# Minibinder variants against a putative lysine transport ATP-binding protein

The target was a putative lysine transport system ATP-binding protein from Bacillales.

Target sequence: MTLFSTHFVSESLQLRTSLQVFLPDQIDKEKPMRLLYLLHGLSDDDTAWLTNTSLVRYAENRNIAIVMPQVHRSFYTDMKTGNRYWTFLSEELPRLVHRWLKLPTEPENTYVAGLSMGGYGAFKWALHYPEKFAGMASLSGALDIVALREARPEGEAEMLATFGPIASHRGSENDLLTLIDKITGKLRVLQLCGTEDFLYNNNLGFKSRMEQTDLLYTYQESPGEHNWEYWDYGIQVVLDWIDKKEILHDT

Starting binder sequence: MERVFNIRVDADSPDGVRVVYDPDDDDDDDEVLREILALFRSSDYGSDRNGTVYFTVRHFDNPPR

Backbone model:
């Protein structure tokens, strides 16, 4: 297996940034490699999944490439007062990794997942472009931004800089609850949350709306808090969930 | 065994795509390095303006269990 740590100038961000790529050894060239975009949380960077988990050990024999970008505290958004992190994520990043490393682009082999802010980013991306993904997964995701902002008024100045006024959020392209009302198709969805996580009620609210869709939706909860111990466990669940699509072909 | 390569790709060069790595006398025989260089030399960089792209490439053989 191979880890690529890269530094480059992003056209969308107009700054030098970094990303991490895990590339498995090609064991069988006749089997399609899967691609996972794996997104970090609010206080983290592109290295966080590698430094806080045993991700490499979990992934090394699964024939999956993993791309871990850097978006700072942007909520994967074209910020009202800041840089264009949504344009970077959704347009520039896939173009670069496909061109530089020849990573696969087939939608049936492409997944996105993330924790907390990255759970929001993962769902936003796949719900905007469901034709580009086989599935999306959230670990302890901040899935209802309005509810999050109402529960944490001390963070409002930063949220205003990112998303704009809270009153403008419902109905916007940044509102996941609005996006799921418009979605059709066969996108697989996995949603995980710890029962002691401060986002637990946020996740339950989102779950109740997801259950009204025709998407292939799986929700799991277990004892756990908002921490890397839970997310180290959770990424193993995500990887196993990705693998189950391949075992259904012998019927 | 871990191998580490520091590779620079300059797609904005007047001479086209330039791939530069830190040389070592044994590196020319390293199959992993050759495969990585072949990948970078054959890749499409299009019209993107990324400056010099720096790669630290860490390759691991299957570790003992």
């Amino acid at each position: 297996m191979t880890l690529f740590s890269t530094h480059f100038v992003s056209e969308s961000l107009q700054l030098r940034t970094s990303l991490q790529v895990f590339l498995p050894d090609q064991i069988d060239k006749e089997k399609p490699m899967r691609l996972l975009y794996l997104l970090h949380g609010l206080s983290d960077d592109d290295t966080a999944w590698l430094t806080n988990t045993s991700l490499v050990r979990y992934a090394e024999n699964r024939n999956i490439a993993i791309v871990m970008p850097q978006v700072h505290r942007s909520f994967y958004t074209d910020m009202k007062t800041g840089n264009r992190y949504w344009t970077f994520l959704s347009e520039e990043l896939p173009r670069l990794v496909h061109r530089w490393l020849k990573l696969p682009t087939e939608p049936e082999n492409t997944y996105v997942a993330g924790l907390s802010m990255g759970g929001y980013g993962a769902f936003k991306w796949a719900l905007h472009y469901p034709e580009k993904f086989a599935g999306m997964a959230s670990l302890s995701g901040a899935l209802d931004i309005v509810a999050l902002r109402e529960a944490r008024p001390e963070g409002e100045a930063e949220m205003l800089a990112t998303f704009g006024p809270i009153a403008s959020h419902r109905g916007s392209e940044n509102d996941l609850l609005t996006l799921i009302d418009k979605i059709t198709g066969k996108l697989r969805v996995l949603q995980l949350c710890g029962t002691e996580d401060f986002l637990y009620n946020n996740n339950l609210g989102f779950k109740s709306r997801m259950e009204q869709t025709d998407l292939l939706y799986t929700y799991q909860e277990s004892p756990g808090e908002h921490n890397w111990e839970y997310w180290d466990y959770g990424i193993q669940v995500v990887l196993d969930w990705i693998d189950k699509k391949e075992i259904l072909h012998d019927t | 065994m871990e191998r580490v390569f520091n590779i620079r790709v300059d797609a904005d060069s007047p001479d086209g795509v330039r791939v530069v790595y830190d040389p070592d006398d044994d590196d020319d025989d390293d199959e992993v390095l050759r495969e990585i260089l072949a990948l970078f030399r054959s890749s499409d960089y299009g019209s993107d303006r990324n400056g010099t792209v720096y790669f630290t490439v860490r390759h691991f053989d299957n570790p003992p269990r």

All structures and changes in binding described here were computed, and none was checked by experiment.

## 1. F55Y

Phe55, in the binder's third strand, lay against target Thr6 and Trp100. With tyrosine there, the modelled interface deteriorated sharply, and the starting sequence remained the working design. The variant could not be placed reliably on the target, perhaps because the added hydroxyl was poorly accommodated beside the largely nonpolar tryptophan.

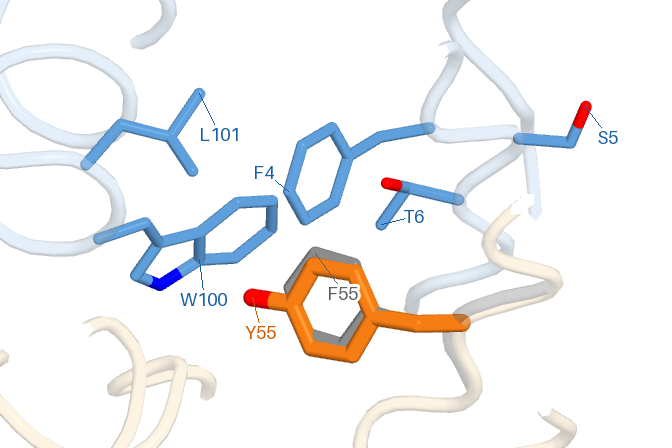
F55Y, with the old side chain in gray, the new one in orange, and target Phe4, Ser5, Thr6, Trp100 and Leu101 in blue. The close-ups each come from a single predicted structure, whose polar contacts are dashed; the discussion ignores those that don't recur across predictions.

## 2. R58I

Further along that strand, Arg58 formed a main-chain hydrogen bond with target Leu3. Isoleucine left predicted binding essentially unchanged and was not adopted. It kept the bond and added side-chain contact with Leu3, but binder Phe60 lost its own contact with that leucine. Gains and losses may have cancelled.

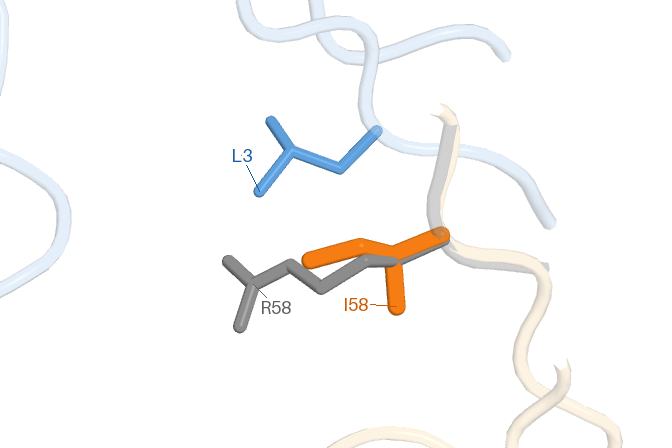
R58I beside target Leu3.

## 3. N50S

The binder's loop residue Asn50 hydrogen-bonded to the backbone of target Val9 through both its main chain and its side chain, and touched target Leu96 and Trp100. The serine variant was predicted to bind more weakly and was dropped. Ser50 only grazed Val9 and Trp100, suggesting that it was too short to anchor the loop as the amide had.

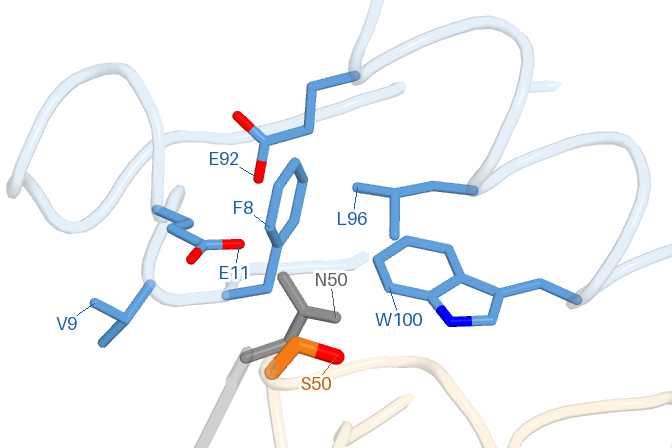
N50S among target Phe8, Val9, Glu11, Glu92, Leu96 and Trp100.

## 4. V53I

Val53, in the binder's third strand, sat against target Phe8 and Trp100. The modelled interface improved with isoleucine, and this variant became the working design. Ile53 met the same aromatic partners. Its extra carbon probably filled the space beside them better, while preserving the β-branching that suits a strand.

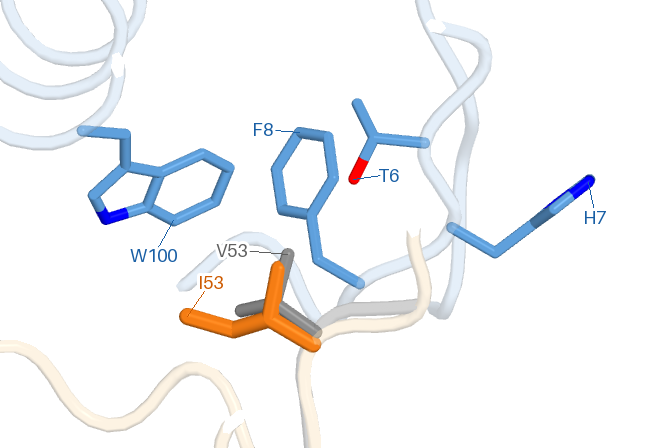
V53I with target Thr6, His7, Phe8 and Trp100.

## 5. R58I

Binder Arg58, still paired with the backbone of target Leu3, was again changed to isoleucine, now with Ile53 present. Predicted binding was much weaker this time, so arginine stayed. Ile58 kept the pairing and touched Leu3 as before, while binder Ser42 switched from its side chain to its backbone in bonding to target Lys102. The contacts did not explain so large a penalty.

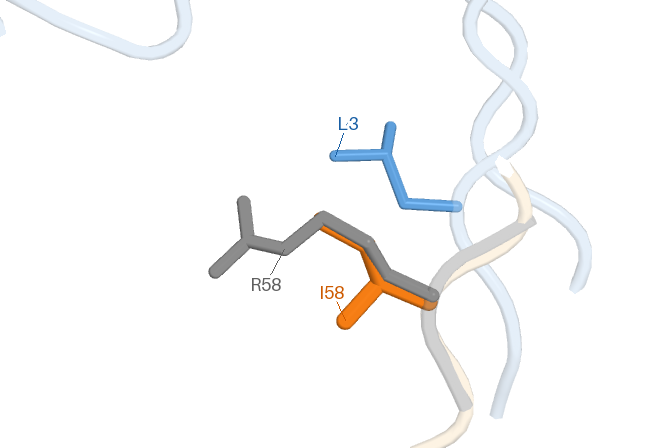
R58I and the neighbouring target Leu3.

## 6. T52W

In the binder loop leading into the third strand, the backbone of Thr52 hydrogen-bonded to target Arg16. Mutation to tryptophan made the modelled interface deteriorate and was not kept. Trp52 lost that bond and merely brushed target His7, while binder Asn50 lost its main-chain pairing with target Val9 and its contact with target Trp100. The bulky ring may have shifted the loop.

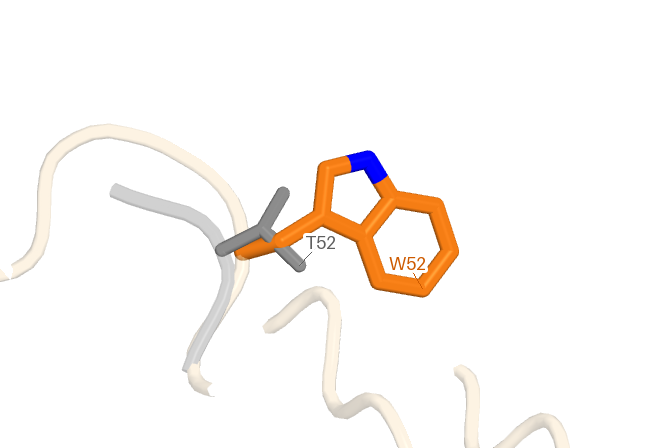
T52W, with no target residue near enough to be drawn.

## 7. V57W

Binder Val57 rested on target Phe4, where the strands of the two proteins ran side by side. The tryptophan variant was predicted to bind far more weakly and was discarded. No dependable complex emerged, plausibly because an indole could not fit where valine had without pushing the strands apart.

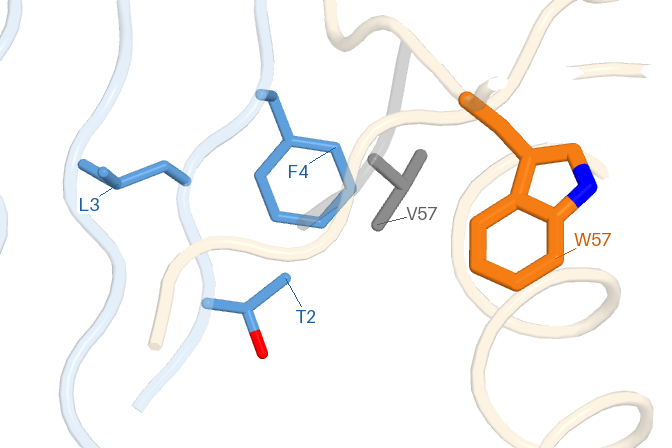
V57W laid onto the earlier design's pose, with target Thr2, Leu3 and Phe4.

## 8. R49K

Arg49, in the binder loop, touched target Glu11 and hydrogen-bonded to it through the binder backbone. Lysine made no appreciable difference to the modelled interface, and the working design kept arginine. Both contacts survived, as might be expected from another long, positive side chain. A new salt bridge from binder Asp44 to target Arg99 brought no evident benefit.

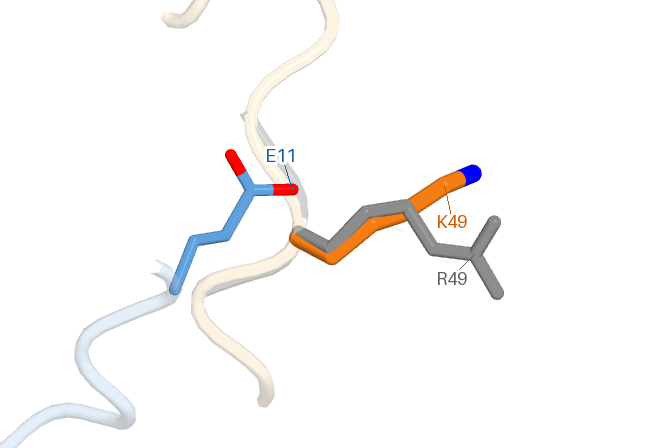
R49K next to target Glu11.

## 9. H59N

Near the end of the binder's third strand, His59 hydrogen-bonded to target Thr2. The modelled interface deteriorated severely with asparagine, so histidine was retained. The variant's position on the target was uncertain. Asparagine can also form hydrogen bonds, but it may have lacked the reach or geometry of the imidazole ring.

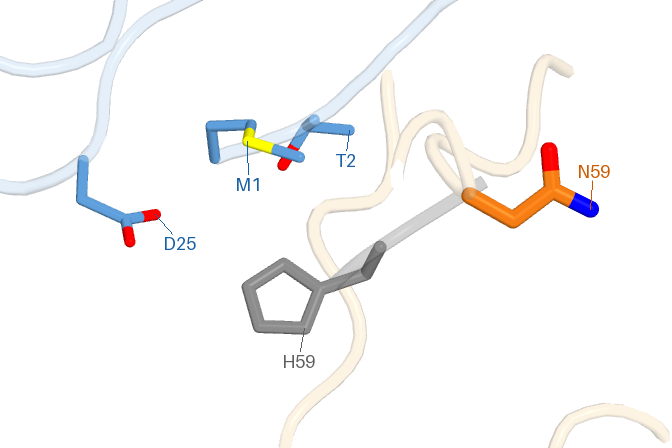
H59N superimposed on the earlier design's pose, with target Met1, Thr2 and Asp25.

## 10. P63A

Pro63, in the binder's tail, contacted target Met1 and Glu60. The alanine variant was predicted to bind about as well as the working design and was not carried forward. Ala63 touched target Met1, Val56 and Arg57, and its backbone hydrogen-bonded to Glu60. The tail apparently could settle on this surface without the proline ring.

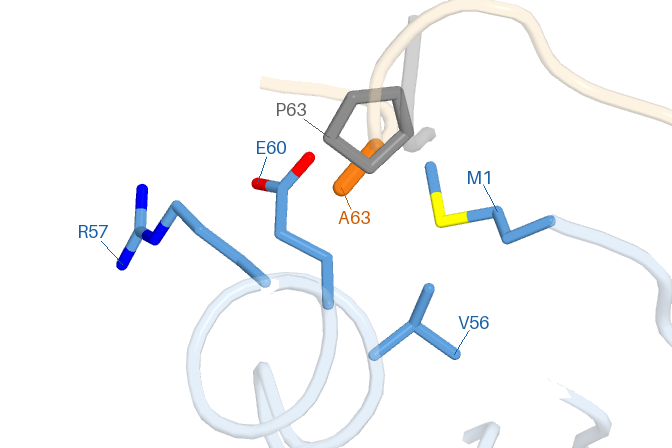
P63A with target Met1, Val56, Arg57 and Glu60.

## 11. R58S

Serine replaced binder Arg58, the main-chain partner of target Leu3. Predicted binding fell steeply, and the mutation was rejected. The variant had no trustworthy bound arrangement. Together with the isoleucine results, this hinted that the side chain mattered in the working design even though its contact ran through the backbone, but the reason remained unclear.

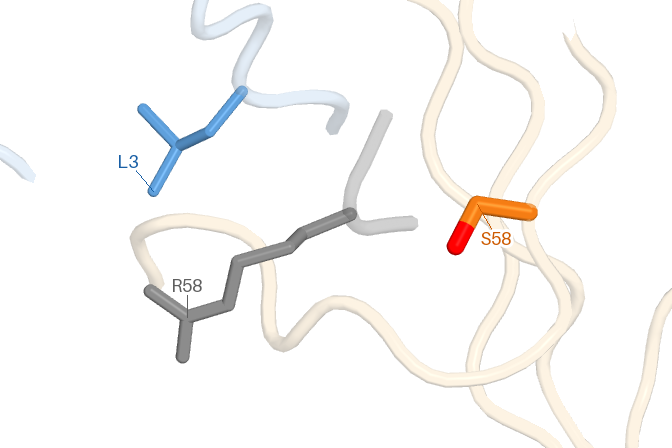
R58S laid onto the earlier design's pose, beside target Leu3.

## 12. F60L

Phe60 closed the binder's third strand, pairing with the backbone of target Met1 and lying against that residue. With leucine, the binder was predicted to bind much more weakly, and phenylalanine stayed. The complex could not be modelled with confidence. Hydrophobicity alone seemed insufficient, and the broad, flat ring may have helped hold this end of the strand.

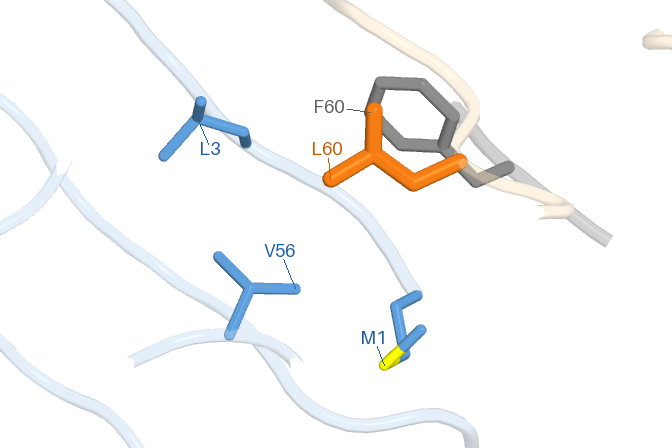
F60L near target Met1, Leu3 and Val56.

## 13. I53Y

Binder Ile53, nestled against target Phe8 and Trp100, was changed to tyrosine. The modelled interface deteriorated greatly, leaving isoleucine in the working design. Tyr53 still touched both rings, but binder Asn50 lost its hydrogen bonds to target Val9 and its contact with Trp100. A site that accepted the small step up from valine probably could not take a whole ring without displacing the loop.

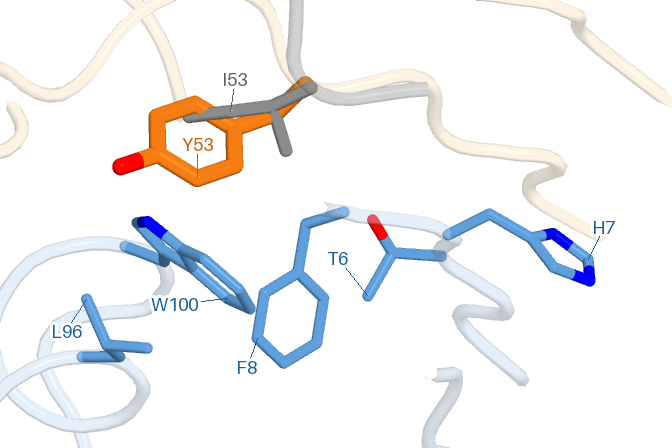
I53Y among target Thr6, His7, Phe8, Leu96 and Trp100.

## 14. F60R

Arginine took the place of binder Phe60, which had both touched target Met1 and paired with its main chain. This variant was predicted to bind far more weakly and was set aside. As with leucine, no clear binding mode was found. A flexible, charged side chain was probably a poor match for methionine, and both results were consistent with a preference for the aromatic ring.

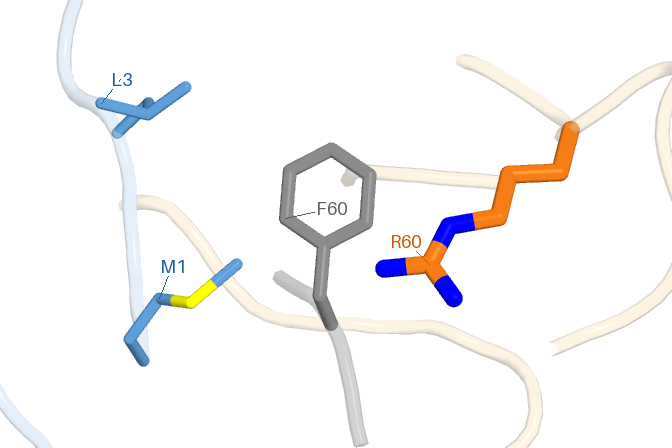
F60R overlaid on the earlier design's pose, with target Met1 and Leu3.

## 15. D48H

The binder's loop residue Asp48 formed salt bridges with Arg95 and Arg99 on a target helix and touched target Leu96, although it also lay near the negative target Glu11. Histidine weakened predicted binding and was not kept. His48 made no persistent contact with the target. Losing the salt bridges probably outweighed any relief from repulsion, even though binder Asp44 now paired with Arg99.

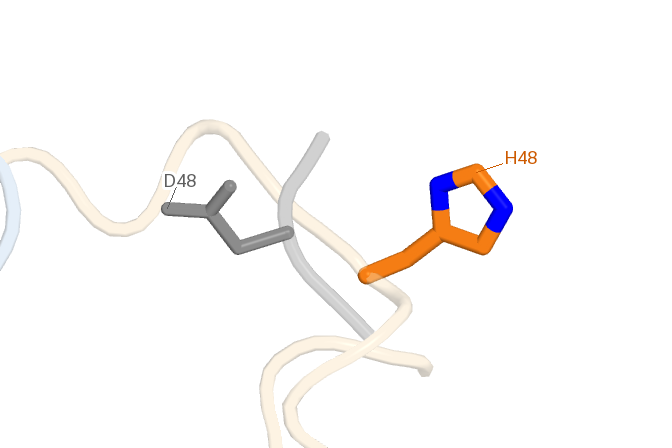
D48H, with the old binder laid onto the new pose and no target residue close enough to be drawn.

## 16. Y45F

Tyr45, in the same binder loop, leaned on target Trp100. Changing it to phenylalanine improved the modelled interface, and the variant became the working design. Phe45 kept the tryptophan contact, binder Asp44 gained packing and a salt bridge with target Arg99, and binder Phe55 traded Trp100 for target Phe4. Removing the hydroxyl may have let the ring and its loop settle better. The salt bridge alone was an unlikely explanation, since it had also appeared in variants that did not improve.

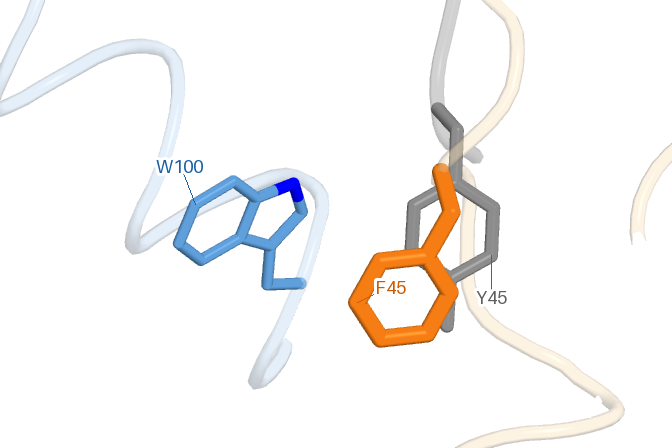
Y45F against target Trp100.

## 17. N62P

Asn62, in the binder's tail, made only glancing contact with target Met1. The modelled interface held steady with proline, and the working design stayed as it was. Pro62 just reached target Asp25, while binder Pro63 lost contact with Met1. This peripheral position seemed to contribute little with either residue.

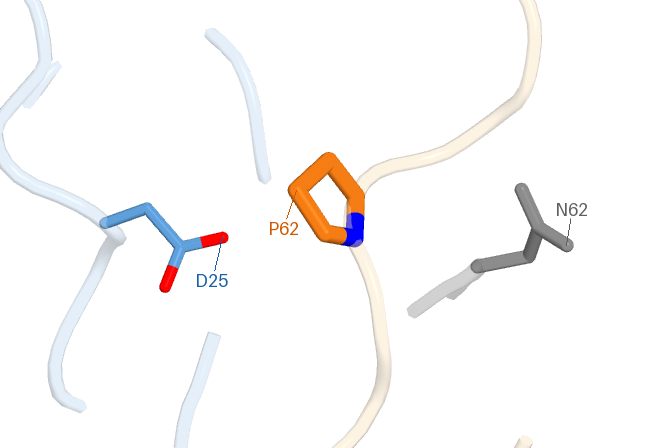
N62P beside target Asp25, with the old binder laid onto the new pose.

## The final design and what the target favors

The best design carried V53I and Y45F and was predicted to bind far more tightly than the starting binder, with a confidently modelled interface.

Final binder sequence: MERVFNIRVDADSPDGVRVVYDPDDDDDDDEVLREILALFRSSDFGSDRNGTIYFTVRHFDNPPR

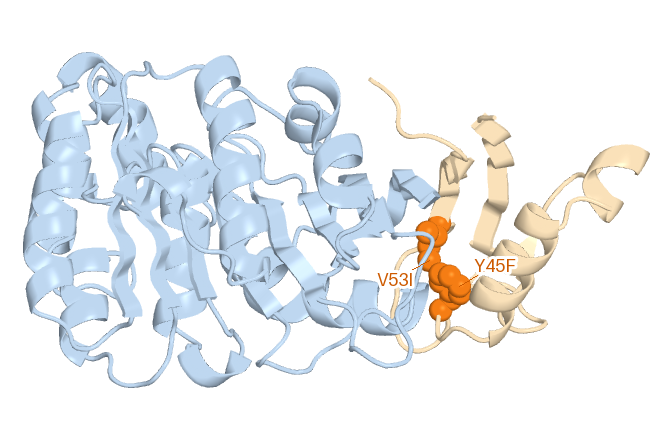
The final complex, with the target in pale blue, the binder in pale orange, and the side chains changed by V53I and Y45F as orange spheres.

The predictions favored a binder strand paired along the target's N-terminal strand, with closely fitting nonpolar side chains around target Phe4, Phe8 and Trp100. On the binder, that meant isoleucine at 53, phenylalanine rather than tyrosine at 45 and 55, and a compact valine at 57. At the strand's far end, they favored histidine at 59 for target Thr2 and phenylalanine at 60 for target Met1.

In the binder loop, the preferred anchors were the amide of Asn50, bonded to the backbone of target Val9, and the negative charge of Asp48, facing target Arg95 and Arg99. Binder positions 49, 62 and 63 tolerated the mutations tried, while arginine was the safest choice at 58. The predictions argued against bulky aromatics at binder positions 52, 53 and 57, against shortening the polar side chains at 50 and 59, and against assuming that a mutation neutral in one design would stay neutral in the next.